Biochemist: The target is a DUF6878 domain-containing protein from Sphingomonadaceae: MSDTATAAPPAAGSAFDACKQAFFPILAAHGIARVTIGYNGEGDEGQVNDVAAFDDAGDQVDLPAVDCERHQLGFDGTIASDVTDLASALDSFATEALCALYMGWEDNAGSCGELEILTAPRTVTLTHNWRIETFDTTVSEL

The starting binder is a nanobody, numbered sequentially along its chain: DVQLQESGGGLVQAGGSLRLSCAASGSINGIYAMGWWRQAPGKEREFVARIIFFGRTDLADSVKGRFTISIDSAENTLALQMNRLKPEDTAVYYCFAFRRRKYWGQGTQVTVSS

This is the structural model for those sequences.
Amino acid sequence: MSDTATAAPPAAGSAFDACKQAFFPILAAHGIARVTIGYNGEGDEGQVNDVAAFDDAGDQVDLPAVDCERHQLGFDGTIASDVTDLASALDSFATEALCALYMGWEDNAGSCGELEILTAPRTVTLTHNWRIETFDTTVSEL
Amino acid sequence: DVQLQESGGGLVQAGGSLRLSCAASGSINGIYAMGWWRQAPGKEREFVARIIFFGRTDLADSVKGRFTISIDSAENTLALQMNRLKPEDTAVYYCFAFRRRKYWGQGTQVTVSS
């Protein structure tokens, strides 16, 4: 566990790294090749969707009902740790990542996107799409 | 579900100060942000300030330097200190909390007189 405190990113990075160290071995042990968590929001409303899991063949599977360490950063910058079910741990991880990078994602025109976890390469990526409003203007002379 | 209760609104002279509070209860584990939006009559709701887990704060440009947001983690109570208030700050102020979705309080009126 790193104790290198600076602006918010180091403490947040330590919590995210701890979460990844906890769930990647579990995903590998249970044959989960890919996990996705989508979100969609606009009009100052939005929701993070349920966790979806996929095996090596690309088929959607249920997450195993197993425990996973969860590490969450508090408002005071401290890390709170507990043990919860794997799905809840993944949900918390994804929601924290979304909020850390793109808080306000549901405001106004909003955004949508997806967090993807790939077990073999141990990668986590967030694809984020801000919506923009444009006008298709037509002028007619009478 | 998260329950939010605002307090501290009222009438104040221009140049004065108010402190808004918002207490969170219910399913408070996993709240990742808390903050304030406001809506003046005839206007769209606008962002005022938020605090994100790990303590980062964001403030609207119109209130930077005048408003300060903070949270008491032990009591799950959000505070907005509003200084050097202007008539254009007059609005209903809504507390929000984000836990997988946004939850809203009922609002508290702030009126700033000339």

Structural biologist: All the structures and binding outcomes here are computed predictions, not measurements.

Biochemist: Would the binder's F54W mutant bind better or worse than the starting design, our reference?

Structural biologist: Neither; it is predicted to bind about the same. The edit enlarges an aromatic side chain in CDR2, but neither version can be placed reliably on the target, so there are no contacts to compare.

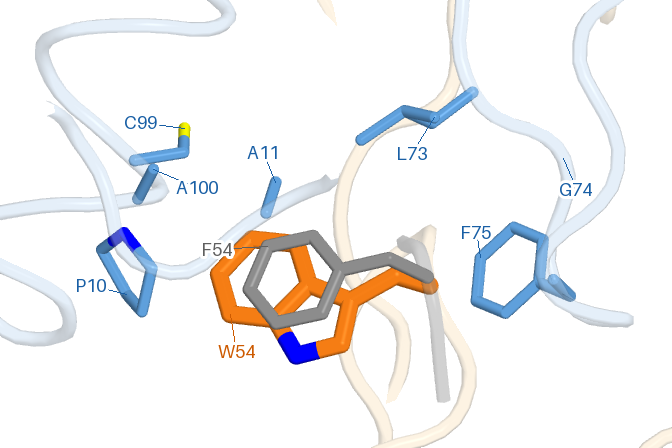
F54W with the old side chain in gray, the new one in orange, and target residues including L73, F75 and A100 in blue. Each close-up shows one of several predicted models, with close polar atoms joined by dashes; some don't hold up in repeat predictions, and the text doesn't count them.

Biochemist: Does R101N, in CDR3, hurt or help binding?

Structural biologist: Neither, by prediction. Trading a long, positive side chain for a short, neutral amide leaves the binding mode unsettled.

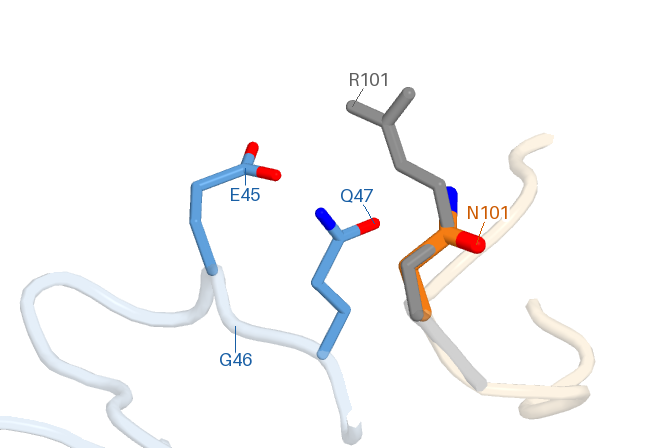
R101N with target E45, G46 and Q47.

Biochemist: True or false: the Y32L mutant binds less tightly than the reference.

Structural biologist: False; modelled binding is roughly equal. With either an aromatic or an aliphatic residue at this CDR1 position, the binder's placement is uncertain.

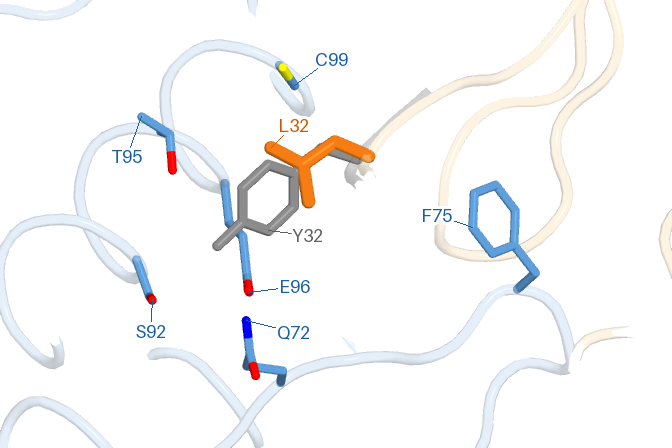
Y32L with target Q72, T95, E96 and C99.

Biochemist: Does F98W make this a better or a worse binder?

Structural biologist: Neither; it stays comparable in the predictions. This mutant does take up a defined position, its CDR3 tryptophan resting against target V48, T95, C99 and W105, but that brings no clear advantage, and F98 stays.

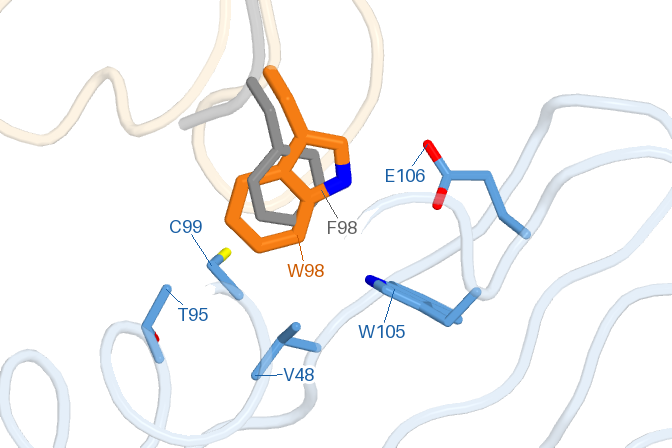
F98W with target V48, T95, C99 and W105.

Biochemist: True or false: F54D would boost affinity.

Structural biologist: True, predicted affinity goes up, and this mutant becomes the reference. Unlike the starting design, it settles on the target, though D54 only grazes target L73 and A100. Those contacts hardly explain the gain. Perhaps a small, polar residue suits this part of CDR2 better than a bulky phenylalanine or tryptophan.

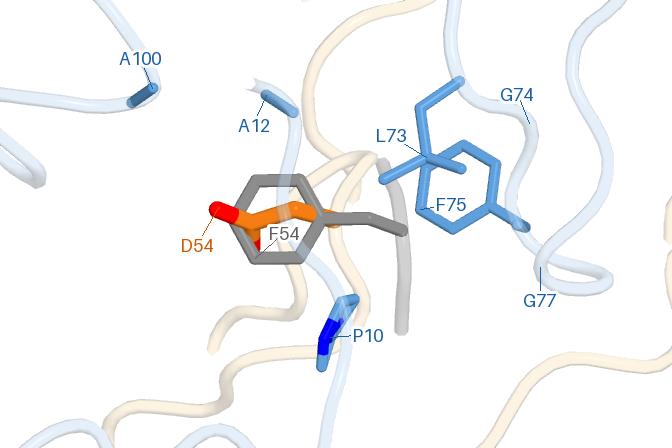
F54D with target L73, F75 and A100.

Biochemist: Is K102H, in CDR3, favourable or unfavourable for binding?

Structural biologist: Favourable, as computed, so it joins F54D in the reference. The lysine forms salt bridges with target E106 and D107. Histidine gives those up, lies against target E45 and E106, and hydrogen bonds to E106 and the G46 backbone.

Elsewhere, binder R45 gains a salt bridge to target D44 and a hydrogen bond to the G43 backbone, and binder R50 pairs with target E106, while binder Y32 loses contact with target C99. The compact ring may fit this acidic patch more closely while letting the arginines balance its charge.

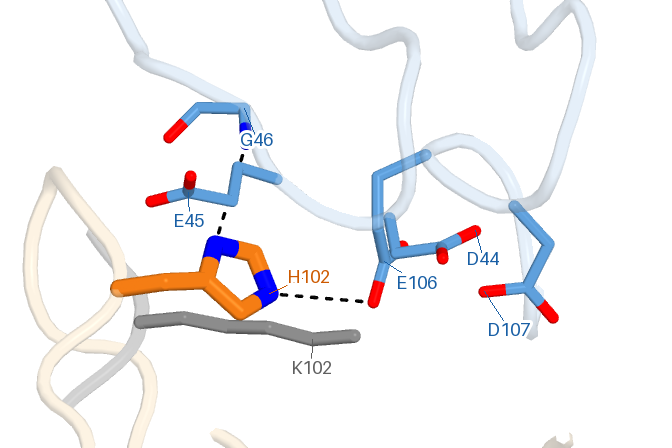
K102H with target E45, G46, E106 and D107.

Biochemist: Would the F98V mutant bind better or worse than the reference?

Structural biologist: Far worse, the prediction says. In the reference, F98 sits against target T95, C99 and W105; with valine, the binder has no dependable placement. A short, branched side chain probably cannot span that largely nonpolar surface.

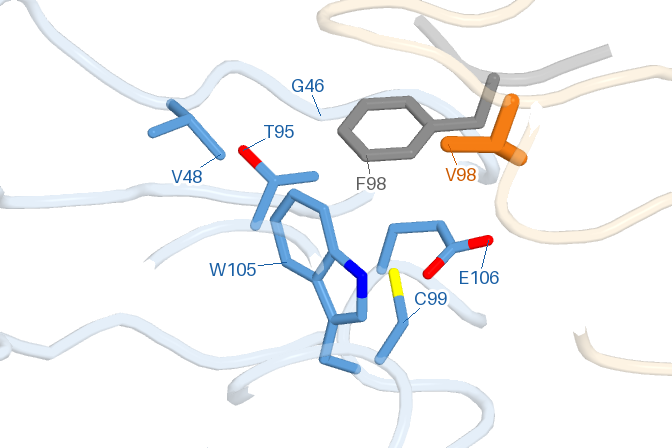
F98V with target T95, C99 and W105.

Biochemist: Does R50H, in CDR2, hurt or help?

Structural biologist: It hurts predicted binding badly. R50 lies on target M103 and forms salt bridges with E106 and D107, whereas the mutant finds no clear binding mode. Histidine is shorter and mostly uncharged, so it likely lacks both the reach and the charge for that acidic pair.

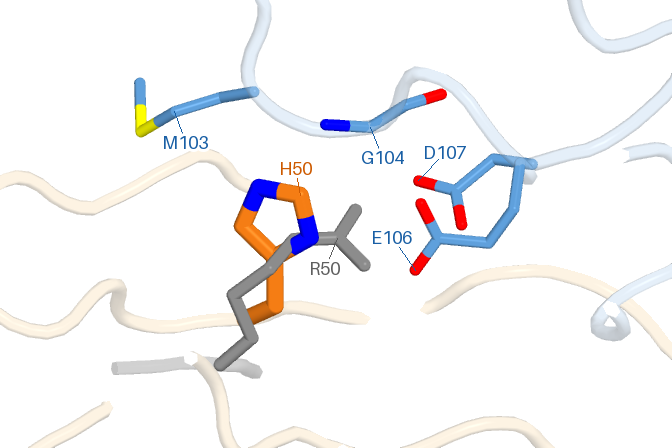
R50H with target M103, E106 and D107.

Biochemist: True or false: the I31T mutant binds less tightly than the reference.

Structural biologist: False; expected binding is roughly equal. Either residue at this CDR1 position only brushes target Q72 and F75, which may be why added polarity matters little. Binder R100 gains a hydrogen bond to the backbone of target N49 without evident benefit, and I31 stays.

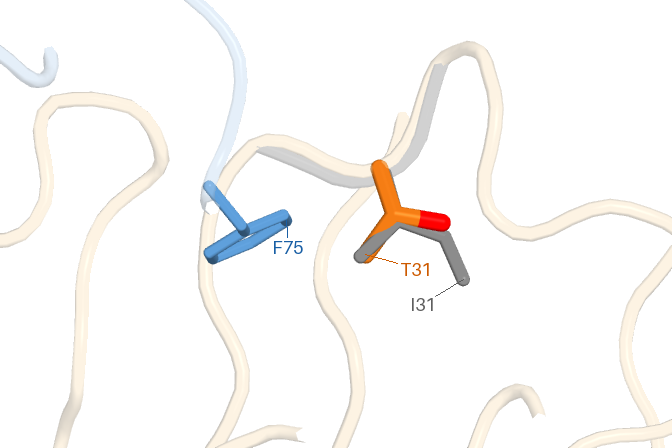
I31T with target F75.

Biochemist: Does D58L give a better or a worse binder?

Structural biologist: A much worse one, as modelled. Both side chains at this CDR2 position contact target M103, so the local contacts don't explain the drop. Binder W104 does lose its hydrogen bond to target E45, which could reflect a wider shift across the interface.

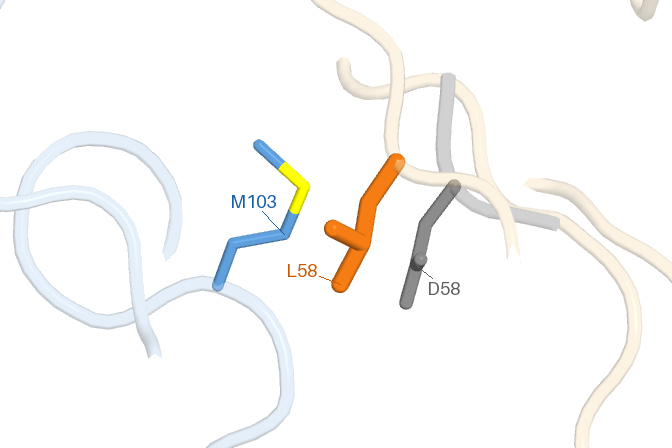
D58L with target M103.

Biochemist: True or false: H102Y would raise affinity.

Structural biologist: False; computed affinity falls sharply. Tyrosine still contacts target E45 and E106 and hydrogen bonds to E106, but it leans on G46 without histidine's backbone hydrogen bond. Binder W37, R45 and D54 also lose contacts with target D107, G43 and L73, respectively. The longer ring may push the surfaces out of register.

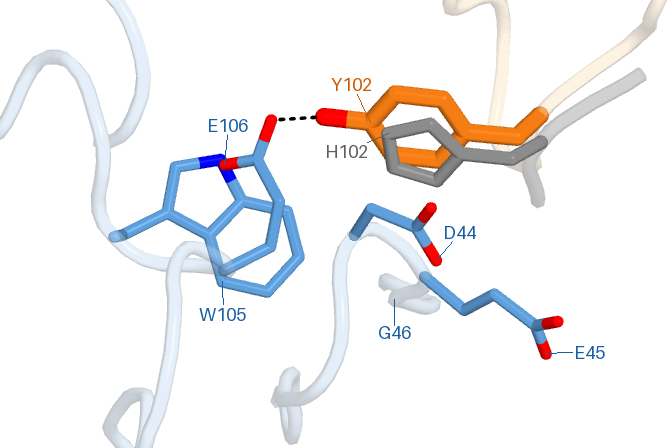
H102Y with target E45, G46 and E106.

Biochemist: Is F98M favourable or unfavourable?

Structural biologist: Strongly unfavourable in the prediction. Methionine keeps phenylalanine's contact with target W105 but misses T95 and C99. Farther off, binder D54 and R56 come away from target L73 and M103, and binder W104 loses its hydrogen bond to target E45. Hydrophobicity alone seems a poor substitute for a broad, rigid ring.

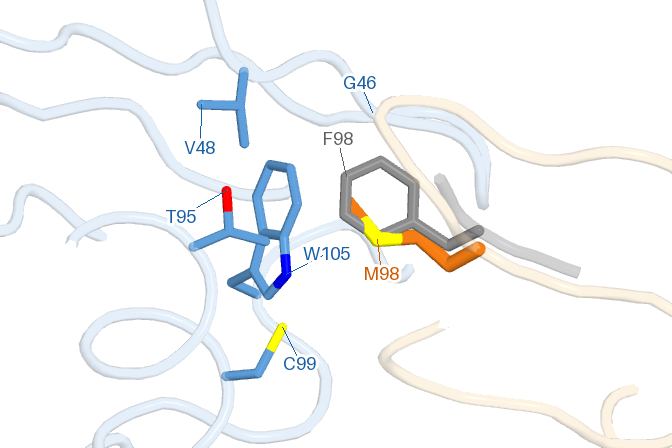
F98M with target T95, C99 and W105.

Biochemist: Would the I52K mutant bind better or worse than the reference?

Structural biologist: It is expected to bind far worse. I52, in CDR2, rests on target M103, and with lysine the binder's position becomes uncertain. Although the target has many acidic residues, this particular contact is nonpolar, and burying a charge there is probably costly.

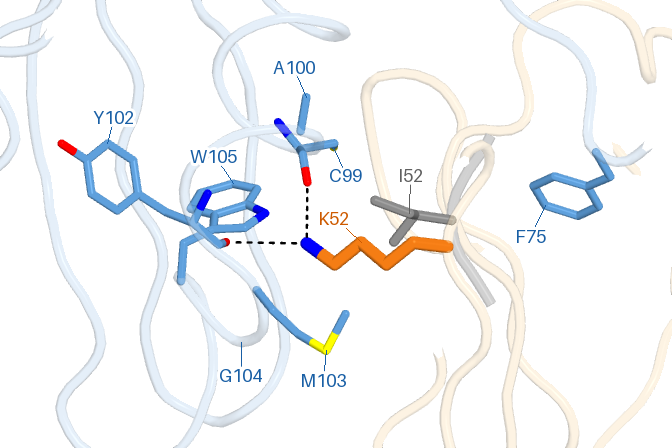
I52K with target M103 and nearby residues including A100 and Y102.

Biochemist: Does F98Q hurt or help?

Structural biologist: It hurts modelled binding severely. Phenylalanine's fit against target T95, C99 and W105 gives way to a complex with no reliable arrangement. Taken with valine and methionine, the polar glutamine suggests that this patch needs an aromatic face. Tryptophan's neutral result fits that reading, though it comes from the starting background.

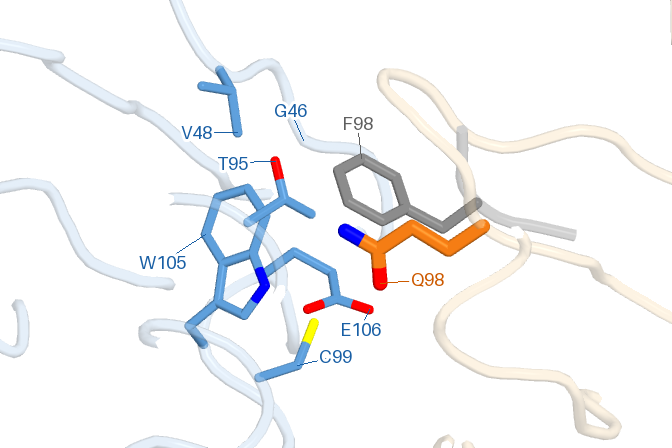
F98Q with target T95, C99 and W105.

Biochemist: True or false: the R100H mutant binds less tightly than the reference.

Structural biologist: False; it is predicted to bind more tightly and becomes the reference. The CDR3 arginine forms salt bridges with target D50 and D91 and hydrogen bonds to the V48 backbone, while histidine merely skims target G46 and Q47.

Meanwhile, binder framework residue S73 comes to rest on target F75 and D76, binder F53 loses a backbone hydrogen bond with target F75, and binder D54 leaves target L73. The contacts don't readily explain the gain, but releasing the arginine may let the whole binder sit differently.

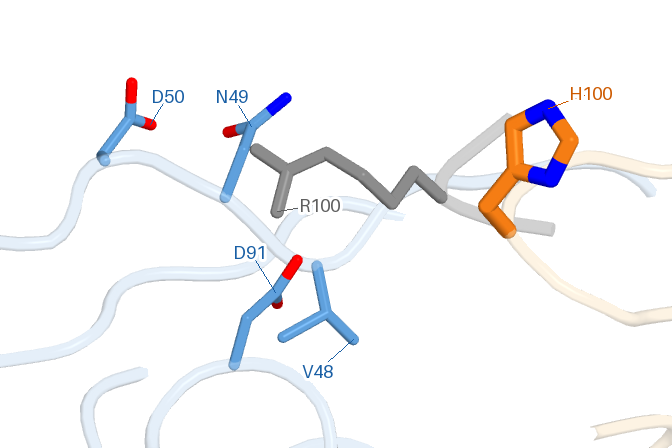
R100H with target V48, D50 and D91.

Biochemist: Does F53Y, in CDR2, make a better or a worse binder?

Structural biologist: Neither; computed binding stays comparable, and F53 is retained. Both rings nestle against target L73, E96, C99 and A100, and tyrosine adds a hydrogen bond to the E96 backbone. Binder Y32 swaps packing for a hydrogen bond with target Q72, and binder R56 reaches target T6. The new hydrogen bonds may only repay the cost of displacing water.

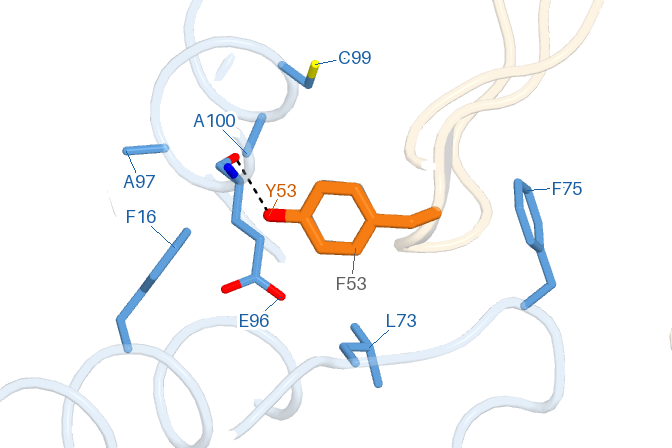
F53Y with target L73, E96, C99 and A100.

Biochemist: True or false: A33V, in CDR1, would boost affinity.

Structural biologist: False; predicted affinity drops steeply. Alanine makes only glancing contact with target F75, whereas valine presses on target C99. At the same time, binder W37 loses target D107, and binder R45 loses its packing against target D44 and its hydrogen bond to the G43 backbone. The added bulk plausibly levers the framework away from the acidic loops.

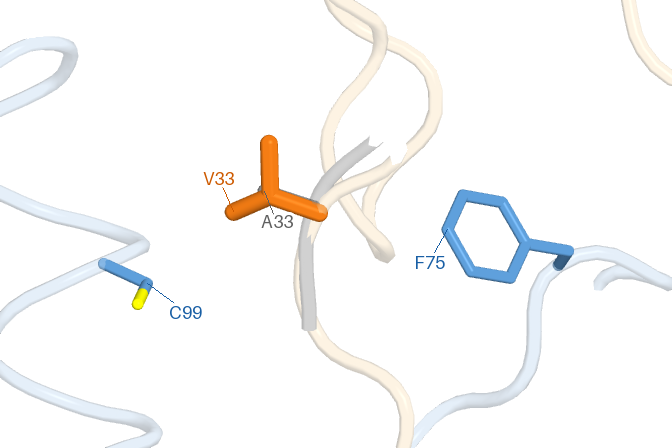
A33V with target F75 and C99.

Biochemist: Which design is best overall?

Structural biologist: The one carrying F54D, R100H and K102H. It is predicted to bind far better than the start, with moderate confidence in the modelled interface.

Its sequence is: DVQLQESGGGLVQAGGSLRLSCAASGSINGIYAMGWWRQAPGKEREFVARIIFDGRTDLADSVKGRFTISIDSAENTLALQMNRLKPEDTAVYYCFAFRHRHYWGQGTQVTVSS

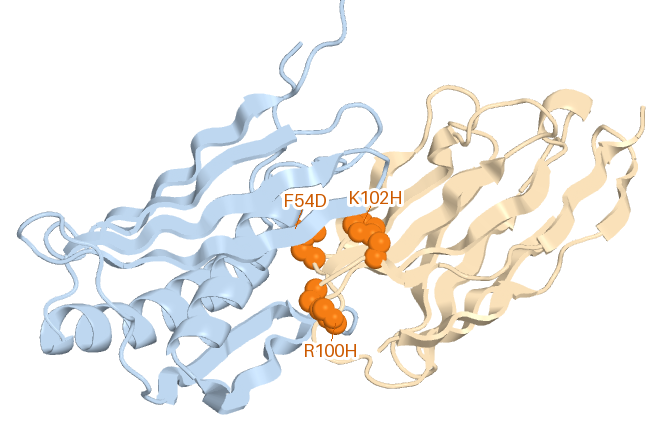
The whole final complex, with the target in pale blue, the binder in pale orange, and the side chains from F54D, R100H and K102H as orange spheres.

Biochemist: What does this target want from a binder?

Structural biologist: The predictions favor aromatic rings against the target helix bearing T95, E96 and C99. Binder F98 has the strongest support, position 53 accepts phenylalanine or tyrosine, and Y32 lies on the same helix. Against target M103, they favor a nonpolar I52 and, for less obvious reasons, aspartate over leucine at binder position 58.

The target's acidic patch of D44, E45, E106 and D107 is best met by a long, positive R50 and a compact, hydrogen-bonding H102. Binder framework residues W37, R45 and W104 also contact it, though no edit tests them directly. At the lighter contacts, the predictions prefer aspartate to an aromatic at binder position 54 and histidine to arginine at 100, and they tolerate threonine at 31.

They argue against removing the ring at 98, the charge at 50 or the aspartate at 58, against putting lysine at 52, and against adding bulk at 33 or 102.